The target is an SRPBCC family protein from Actinomycetota. Its site combines a hydrophobic helical stretch, edged with arginines, with neighboring strands and loops that supply aromatic side chains.

Target sequence: MAGGAVDFAVPAEAAYDFLVDPTQRPRWQSSLRAVELRDGWEPGDPVEAGLRWVDVTWPGLRPRMTLTRAERPGLWAESGEWGAFSADLTLTFTPRAAGCRVLADFEVRAAGRWSPLGRVATVAGVRPVLADLRRAARILGAA

The starting design is a three-helix, 76-residue minibinder: MSALSLLFDDEERRRAIRFAAFAMYQYGRSGDEDEFLREARRVLRERNGEMDEEEEEIIEVLEEALELFEELARAA

Predicted structure:
């Protein structure tokens, strides 16, 4: 497990709603070109546990994503799978006097002989995950 | 080892290289690729003090991923 926290200058509800929305992911996750939505879900529909989409990344990886927990506004979690690789991310939202604090908690795992690459990706992922969350905080703070 | 098993091994290694390039891309948005490789070596050595055979393979994968990343950057 690895992670960190970022302060947002908006209420937890606003931060949650922005971050959980798969159509907003390319705005704050710097590694994403786009997302591909499932049939039947449209922007504006409720974002509930079980929602699936595909992230389209810079080098062309297309991990299959699942929203695994959606407990608005305090917590959501997702999992991703791509070949031998998987990842889990949980965001926890704590109200503060001037907004909220968003805590990220994540792990990258790899099967078999690739297990050490999962450890590398988990530790090295802290910096980019927090940078992405800081980008989200800037976007919401400017609005 | 069957021919099908060999195909899966080759494909798994190619996927690991692509995954590593993705991790480098994410890191490069907030740092640089040399920092990523130094961090990777630190993580691998921290667990064991020295790298084992699997960890040595991971370093090779990361070095190949760096070459792929650099080729893509030049093409852009």
């Amino acid at each position: 497990m690895a992670g960190g926290a970022v302060d947002f200058a908006v209420p937890a509800e606003a931060a949650y709603d922005f971050l959980v929305d798969p159509t907003q992911r390319p705005r704050w996750q710097s590694s994403l070109r786009a997302v591909e939505l499932r049939d039947g879900w449209e922007p504006g529909d409720p974002v509930e546990a079980g929602l699936r989409w595909v992230d389209v990344t810079w080098p062309g990886l297309r991990p299959r994503m699942t929203l695994t927990r959606a407990e608005r506004p305090g917590l959501w979690a997702e999992s991703g799978e791509w070949g031998a690789f998987s990842a889990d991310l949980t965001l926890t939202f704590t109200p503060r006097a001037a907004g909220c604090r968003v805590l990220a908690d994540f792990e990258v795992r790899a099967a078999g002989r690739w297990s050490p690459l999962g450890r590398v990706a988990t530790v090295a992922g802290v910096r980019p995950v927090l940078a992405d969350l800081r980008r989200a905080a800037r976007i919401l703070g400017a609005a | 080892m069957s021919a099908l098993s060999l195909l899966f091994d080759d494909e798994e290694r190619r996927r690991a290289i692509r995954f590593a390039a993705f991790a480098m891309y994410q890191y490069g948005r907030s740092g640089d690729e040399d920092e990523f490789l130094r961090e990777a070596r630190r993580v691998l050595r921290e667990r064991n003090g020295e790298m084992d055979e699997e960890e040595e393979e991971i370093i090779e994968v990361l070095e190949e991923a760096l070459e792929l990343f650099e080729e893509l950057a030049r093409a852009a």

All structures and effects here are computed, with outcomes taken from interface scores rather than experiments. Each round edits the template, the best binder so far, and is compared with it. Only a superior variant is carried forward.

Round 1 makes p.Tyr25Phe and p.Glu35Leu. Binder Tyr25 rests against target Ser31 and Trp58, while Glu35 forms a salt bridge with target Arg127. Computed binding goes down. Phe25 keeps its neighbors, but Arg127 loses the bridge and its hydrogen bond from binder Tyr27, the likely cost.

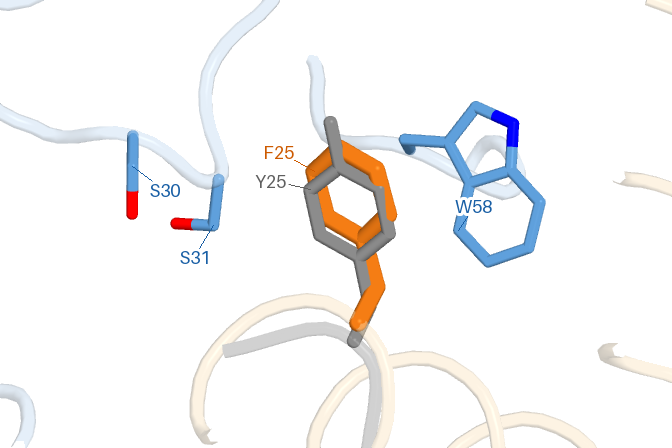
The p.Tyr25Phe edit beside target Ser31 and Trp58, with the old side chain gray, the new one orange and target residues blue. Dashes in these pictures mark polar contacts in a single prediction; a bond that most other predictions lack is treated as absent in the text.

Round 2 tries p.Ala16Val and p.Tyr27Trp in helix 1. Ala16 touches target Phe85 and Trp114; Tyr27 meets target Ala124 and hydrogen-bonds to Arg127. The variant is inferior by the score. Both replacements keep their packing, but the Arg127 hydrogen bond disappears and binder Phe19 loses target Val108. Either loss could matter.

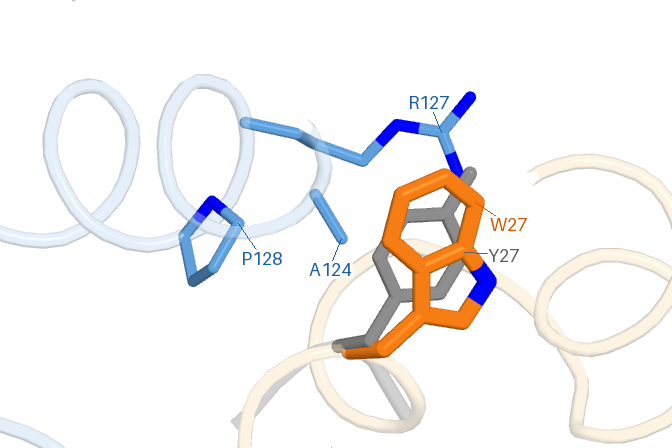
The p.Tyr27Trp edit with target Ala124, Arg127 and Pro128.

Round 3 pairs p.Phe19Leu with p.Gly31Asp. Phe19 sits among target Leu61, Trp82, Phe85, Val108, Leu117 and Ala121, while the binder's loop residue Gly31 grazes target Arg127. Computed binding goes down sharply. Leu19 reaches only Phe85 and Leu117, and Asp31 finds no lasting partner. Leucine probably underfills this hydrophobic pocket.

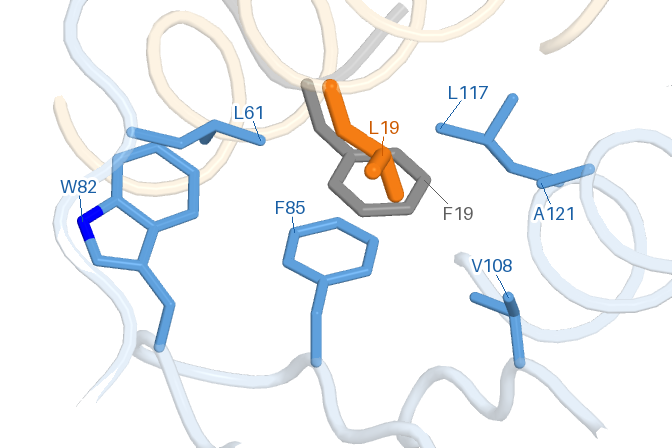
The p.Phe19Leu edit among target Leu61, Trp82, Phe85 and Leu117.

Round 4 brings p.Arg13Tyr and p.Glu55Gln. Arg13 lies against target Trp114; Glu55, in helix 3, touches target Pro116 and pairs with Arg119. The result is inferior by the score. Tyr13 retains Trp114, but neutral Gln55 only brushes Arg119. The lost salt bridge may outweigh a new one between binder Asp10 and target Arg113.

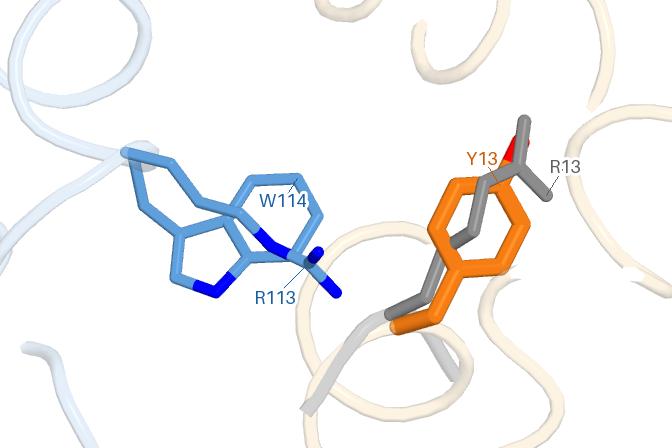
The p.Arg13Tyr edit near target Arg113 and Trp114.

Round 5 combines p.Ala16Ile, facing target Phe85 and Trp114, with p.Arg47His, where the loop arginine lies against the similarly charged target Arg119. Computed binding goes down a long way. Both positions keep their partners, but binder Arg13 and Glu57 lose Trp114, suggesting that branched isoleucine disturbs the packing around that ring.

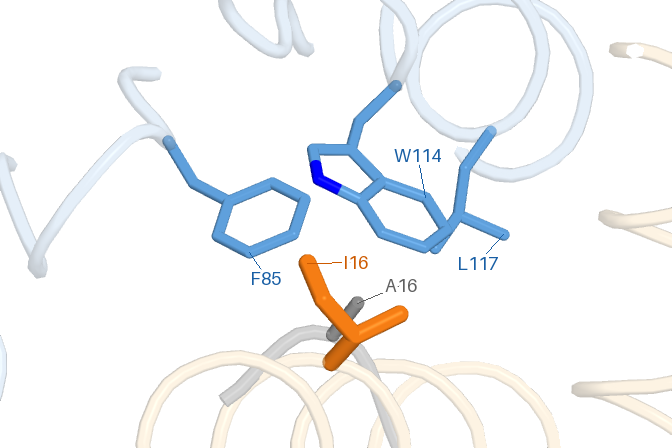
The p.Ala16Ile edit with target Phe85, Trp114 and Leu117.

Round 6 edits helix 3 with p.Ile58Trp and p.Leu62Tyr. Ile58 contacts target Trp114, Pro116 and Leu117, and binder Leu62 just reaches Leu117. The variant is far inferior by the score and cannot be placed reliably on the target. The two aromatic rings may be too bulky here.

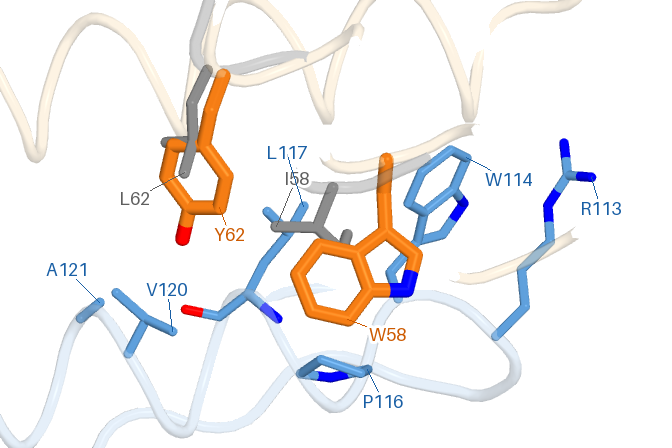
The p.Ile58Trp and p.Leu62Tyr edits with target Trp114, Pro116 and Leu117.

Round 7 introduces p.Ala16Leu, p.Phe19His, p.Glu35Lys and p.Glu55Arg. Ala16 and Phe19 cover the patch around target Phe85, while the glutamates pair with target Arg127 and Arg119. Computed binding goes down steeply, and the binder's position becomes uncertain. Charge repulsion and a more polar ring in the pocket are both plausible causes.

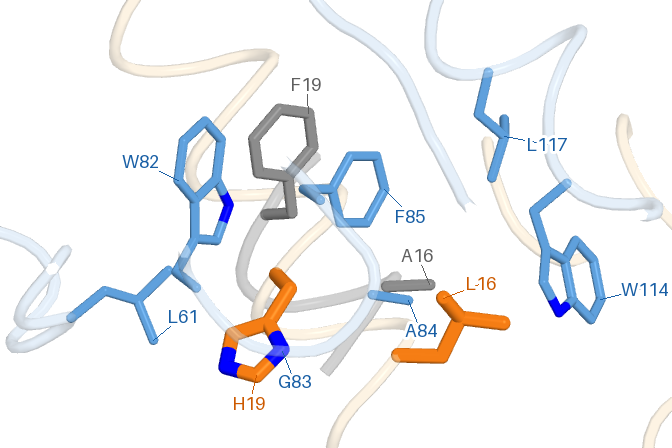
The p.Phe19His and p.Ala16Leu edits with target Trp82, Phe85 and Trp114.

Round 8 tests p.Arg18Ala and p.Val43Tyr. Arg18 hydrogen-bonds to the target backbone at Pro59 and Gly60 and touches Leu61. Val43, in helix 2, meets target Arg119, Val120 and Val123. This pair is inferior by the score. Tyr43 keeps those neighbors, but Ala18 merely grazes target Trp82, and binder Glu35 loses its salt bridge. The missing polar contacts probably contribute.

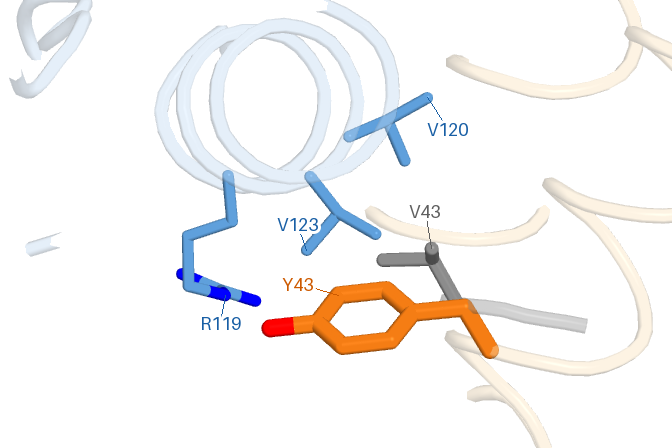
The p.Val43Tyr edit beside target Arg119, Val120 and Val123.

Round 9 makes p.Gly31Tyr, p.Val43Ile, p.Leu44Trp and p.Arg47Asp. Gly31 skims target Arg127, while the other three line the target helix along Pro116, Arg119, Val120 and Val123. The design is far inferior by the score. No dependable arrangement emerges, so crowding against that helix is only a guess.

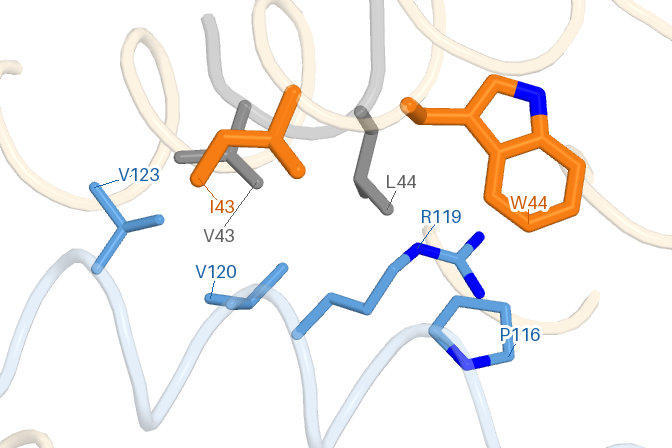
The p.Val43Ile and p.Leu44Trp edits with target Pro116, Val120 and Val123.

Round 10 applies p.Arg13Lys and p.Ala16Asn. Both original residues touch target Trp114, and the alanine also meets Phe85. Computed binding goes down greatly, leaving no trustworthy contacts to read. A larger, polar asparagine may fit poorly between the aromatic rings, though lysine could share the blame.

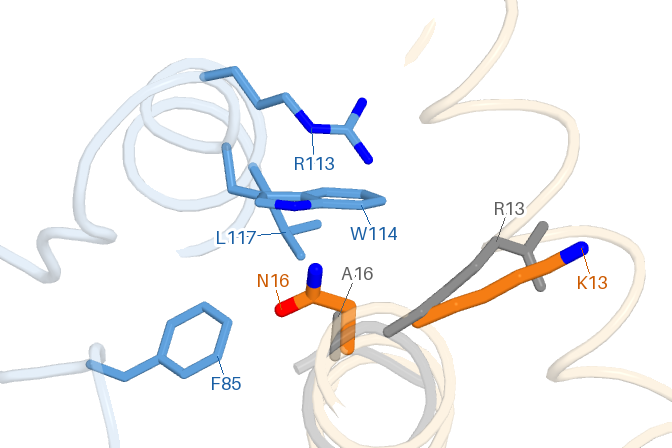
The p.Ala16Asn and p.Arg13Lys edits with target Phe85 and Trp114.

Round 11 tries p.Glu39Leu and p.Ile58Thr. Glu39, in helix 2, hardly reaches target Val123 and Ala124; Ile58 sits against target Trp114, Pro116 and Leu117. The variant is superior by the score and becomes the template. Leu39 settles onto Val123 and Ala124, Thr58 keeps Pro116 and Leu117, and binder Leu62 now rests on Leu117. Leucine probably suits its nonpolar patch better than glutamate, although neither edit is tested alone.

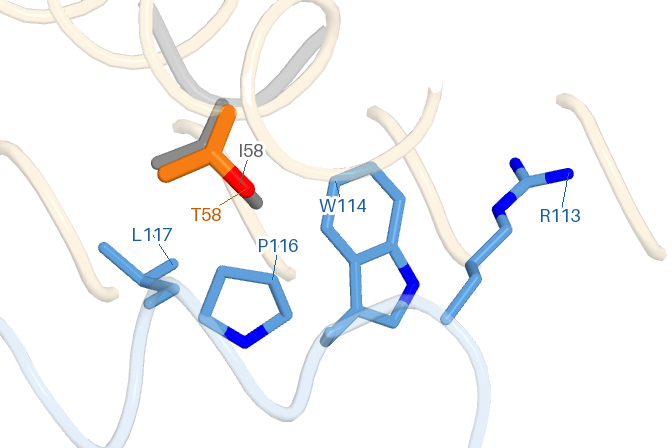
The p.Ile58Thr edit near target Trp114, Pro116 and Leu117.

Round 12 combines p.Tyr25His, p.Asp32Ser, p.Phe69His and p.Ala73Met. Tyr25 and Phe69 both touch target Trp58, the tyrosine also meeting Ser31, while binder Asp32 and Ala73 have no regular partner. Computed binding goes up, and all four edits join the template. Both histidines lie against Trp58, Met73 brushes it, and Ser32 stays free. These contacts do not clearly explain the gain.

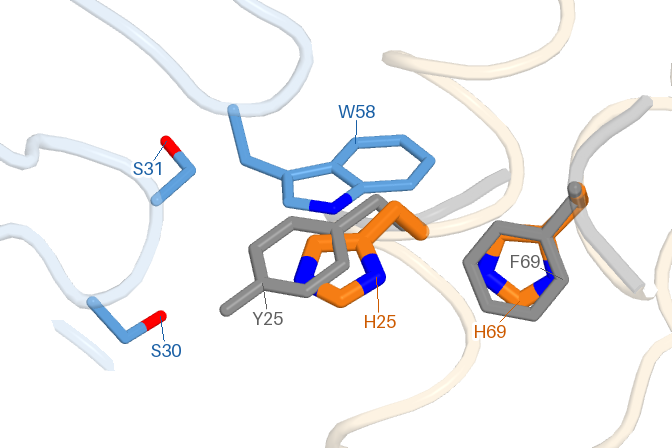
The p.Tyr25His and p.Phe69His edits with target Ser31 and Trp58.

Round 13 brings p.Phe19Leu, p.Tyr27Ser, p.Phe36Asn and p.Glu57Gly. Phe19 fills the hydrophobic pocket, Tyr27 bonds to target Arg127, Phe36 covers target Ala124, and Glu57 pairs with target Arg113. The result is far inferior by the score, with no clear docking position. Removing three aromatic rings and a charge likely strips away too much interface.

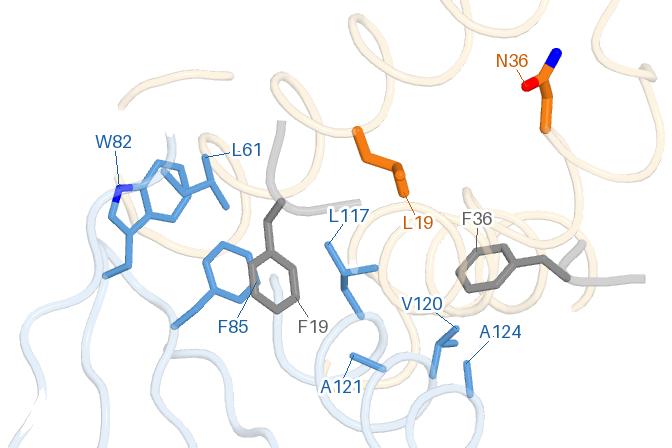
The p.Phe19Leu and p.Phe36Asn edits, overlaid on the template's pose, with target Phe85, Leu117 and Ala124.

Round 14 reverses charges with p.Arg15Glu and p.Arg45Glu. Arg15 leans on target Trp82, while binder Arg45 has no persistent target contact. Computed binding is essentially unchanged, so the template stays. Glu15 still meets Trp82, suggesting that this contact does not need a positive charge.

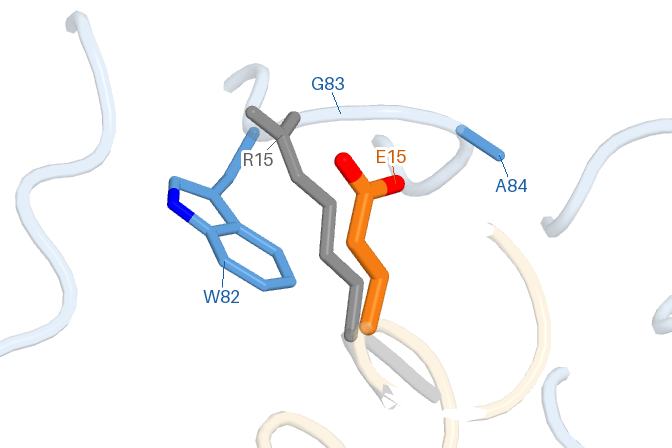
The p.Arg15Glu edit beside target Trp82, Gly83 and Ala84.

Round 15 tests p.Glu12Asp and p.Ala23Val in helix 1. Glu12 grazes target Trp114, and binder Ala23 has no consistent partner. The variant is about level by the score and is not kept. Asp12 gains a salt bridge to target Arg113 and a hydrogen bond to Trp114, while Val23 reaches target Ala121. Why these additions bring no benefit is unclear.

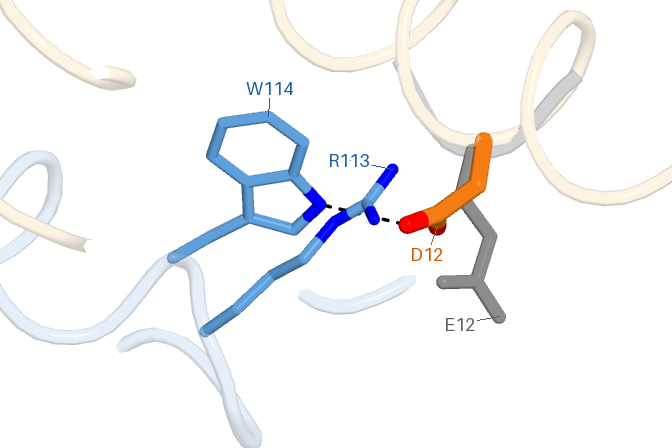
The p.Glu12Asp edit near target Arg113 and Trp114.

Round 16 makes p.Glu12Gln, p.Ala20Asp, p.Gln26Met and p.Val61Leu. Glu12 skims and Val61 contacts target Trp114; Ala20 touches target Leu117; Gln26 hydrogen-bonds to target Ser31 and meets Pro128. Computed binding goes down heavily, and the modelled placement is unreliable. Burying aspartate against leucine is a plausible cause, as is removing glutamine's hydrogen-bonding group.

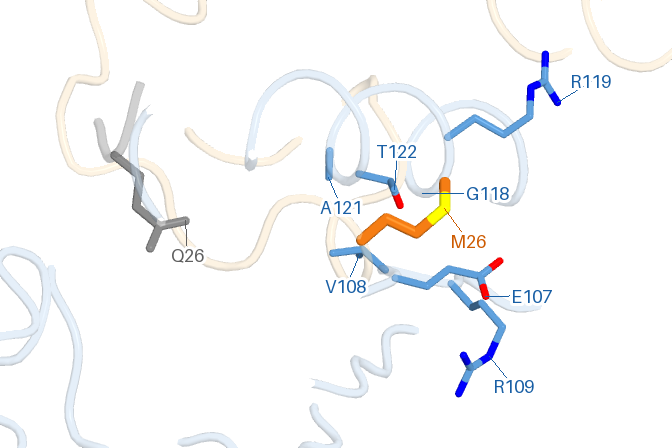
The p.Gln26Met edit, overlaid on the template's pose, with target Val108, Arg119 and Ala121.

The best design comes from round 12 and is superior to the start by the score, with a confidently predicted interface. It carries p.Tyr25His, p.Asp32Ser, p.Glu39Leu, p.Ile58Thr, p.Phe69His and p.Ala73Met.

Final sequence: MSALSLLFDDEERRRAIRFAAFAMHQYGRSGSEDEFLRLARRVLRERNGEMDEEEEETIEVLEEALELHEELMRAA

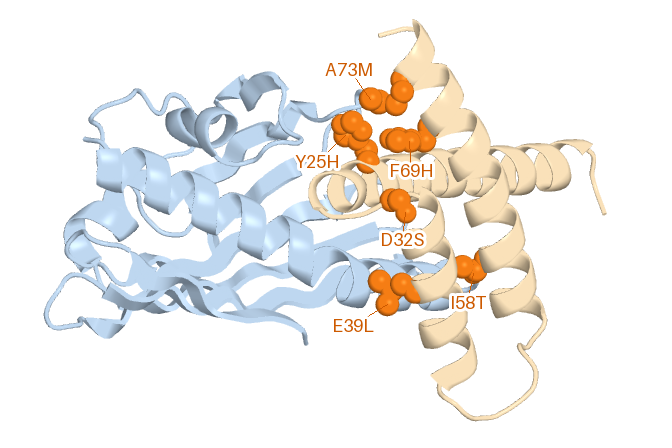
The final complex, with the target pale blue, the binder pale orange and side chains that differ from the start as orange spheres.

For this target, the predictions favor a closely fitted hydrophobic center, though grouped edits make each position's role an inference. On the binder, that means a large aromatic at Phe19, small side chains at Ala16 and Ala20, and aliphatic Leu39, Val43 and Leu44 along the target helix. Compact threonine fits at position 58, and histidines at 25 and 69 are accommodated beside target Trp58.

Around that center, the predictions favor binder Glu35, Glu55 and Glu57 opposite target Arg127, Arg119 and Arg113, with hydrogen bonds from binder Gln26 and Tyr27. They argue against neutralizing or reversing those acids, shrinking Phe19, enlarging Ala16, charging position 20, or placing bulky aromatics at 43, 44, 58 and 62.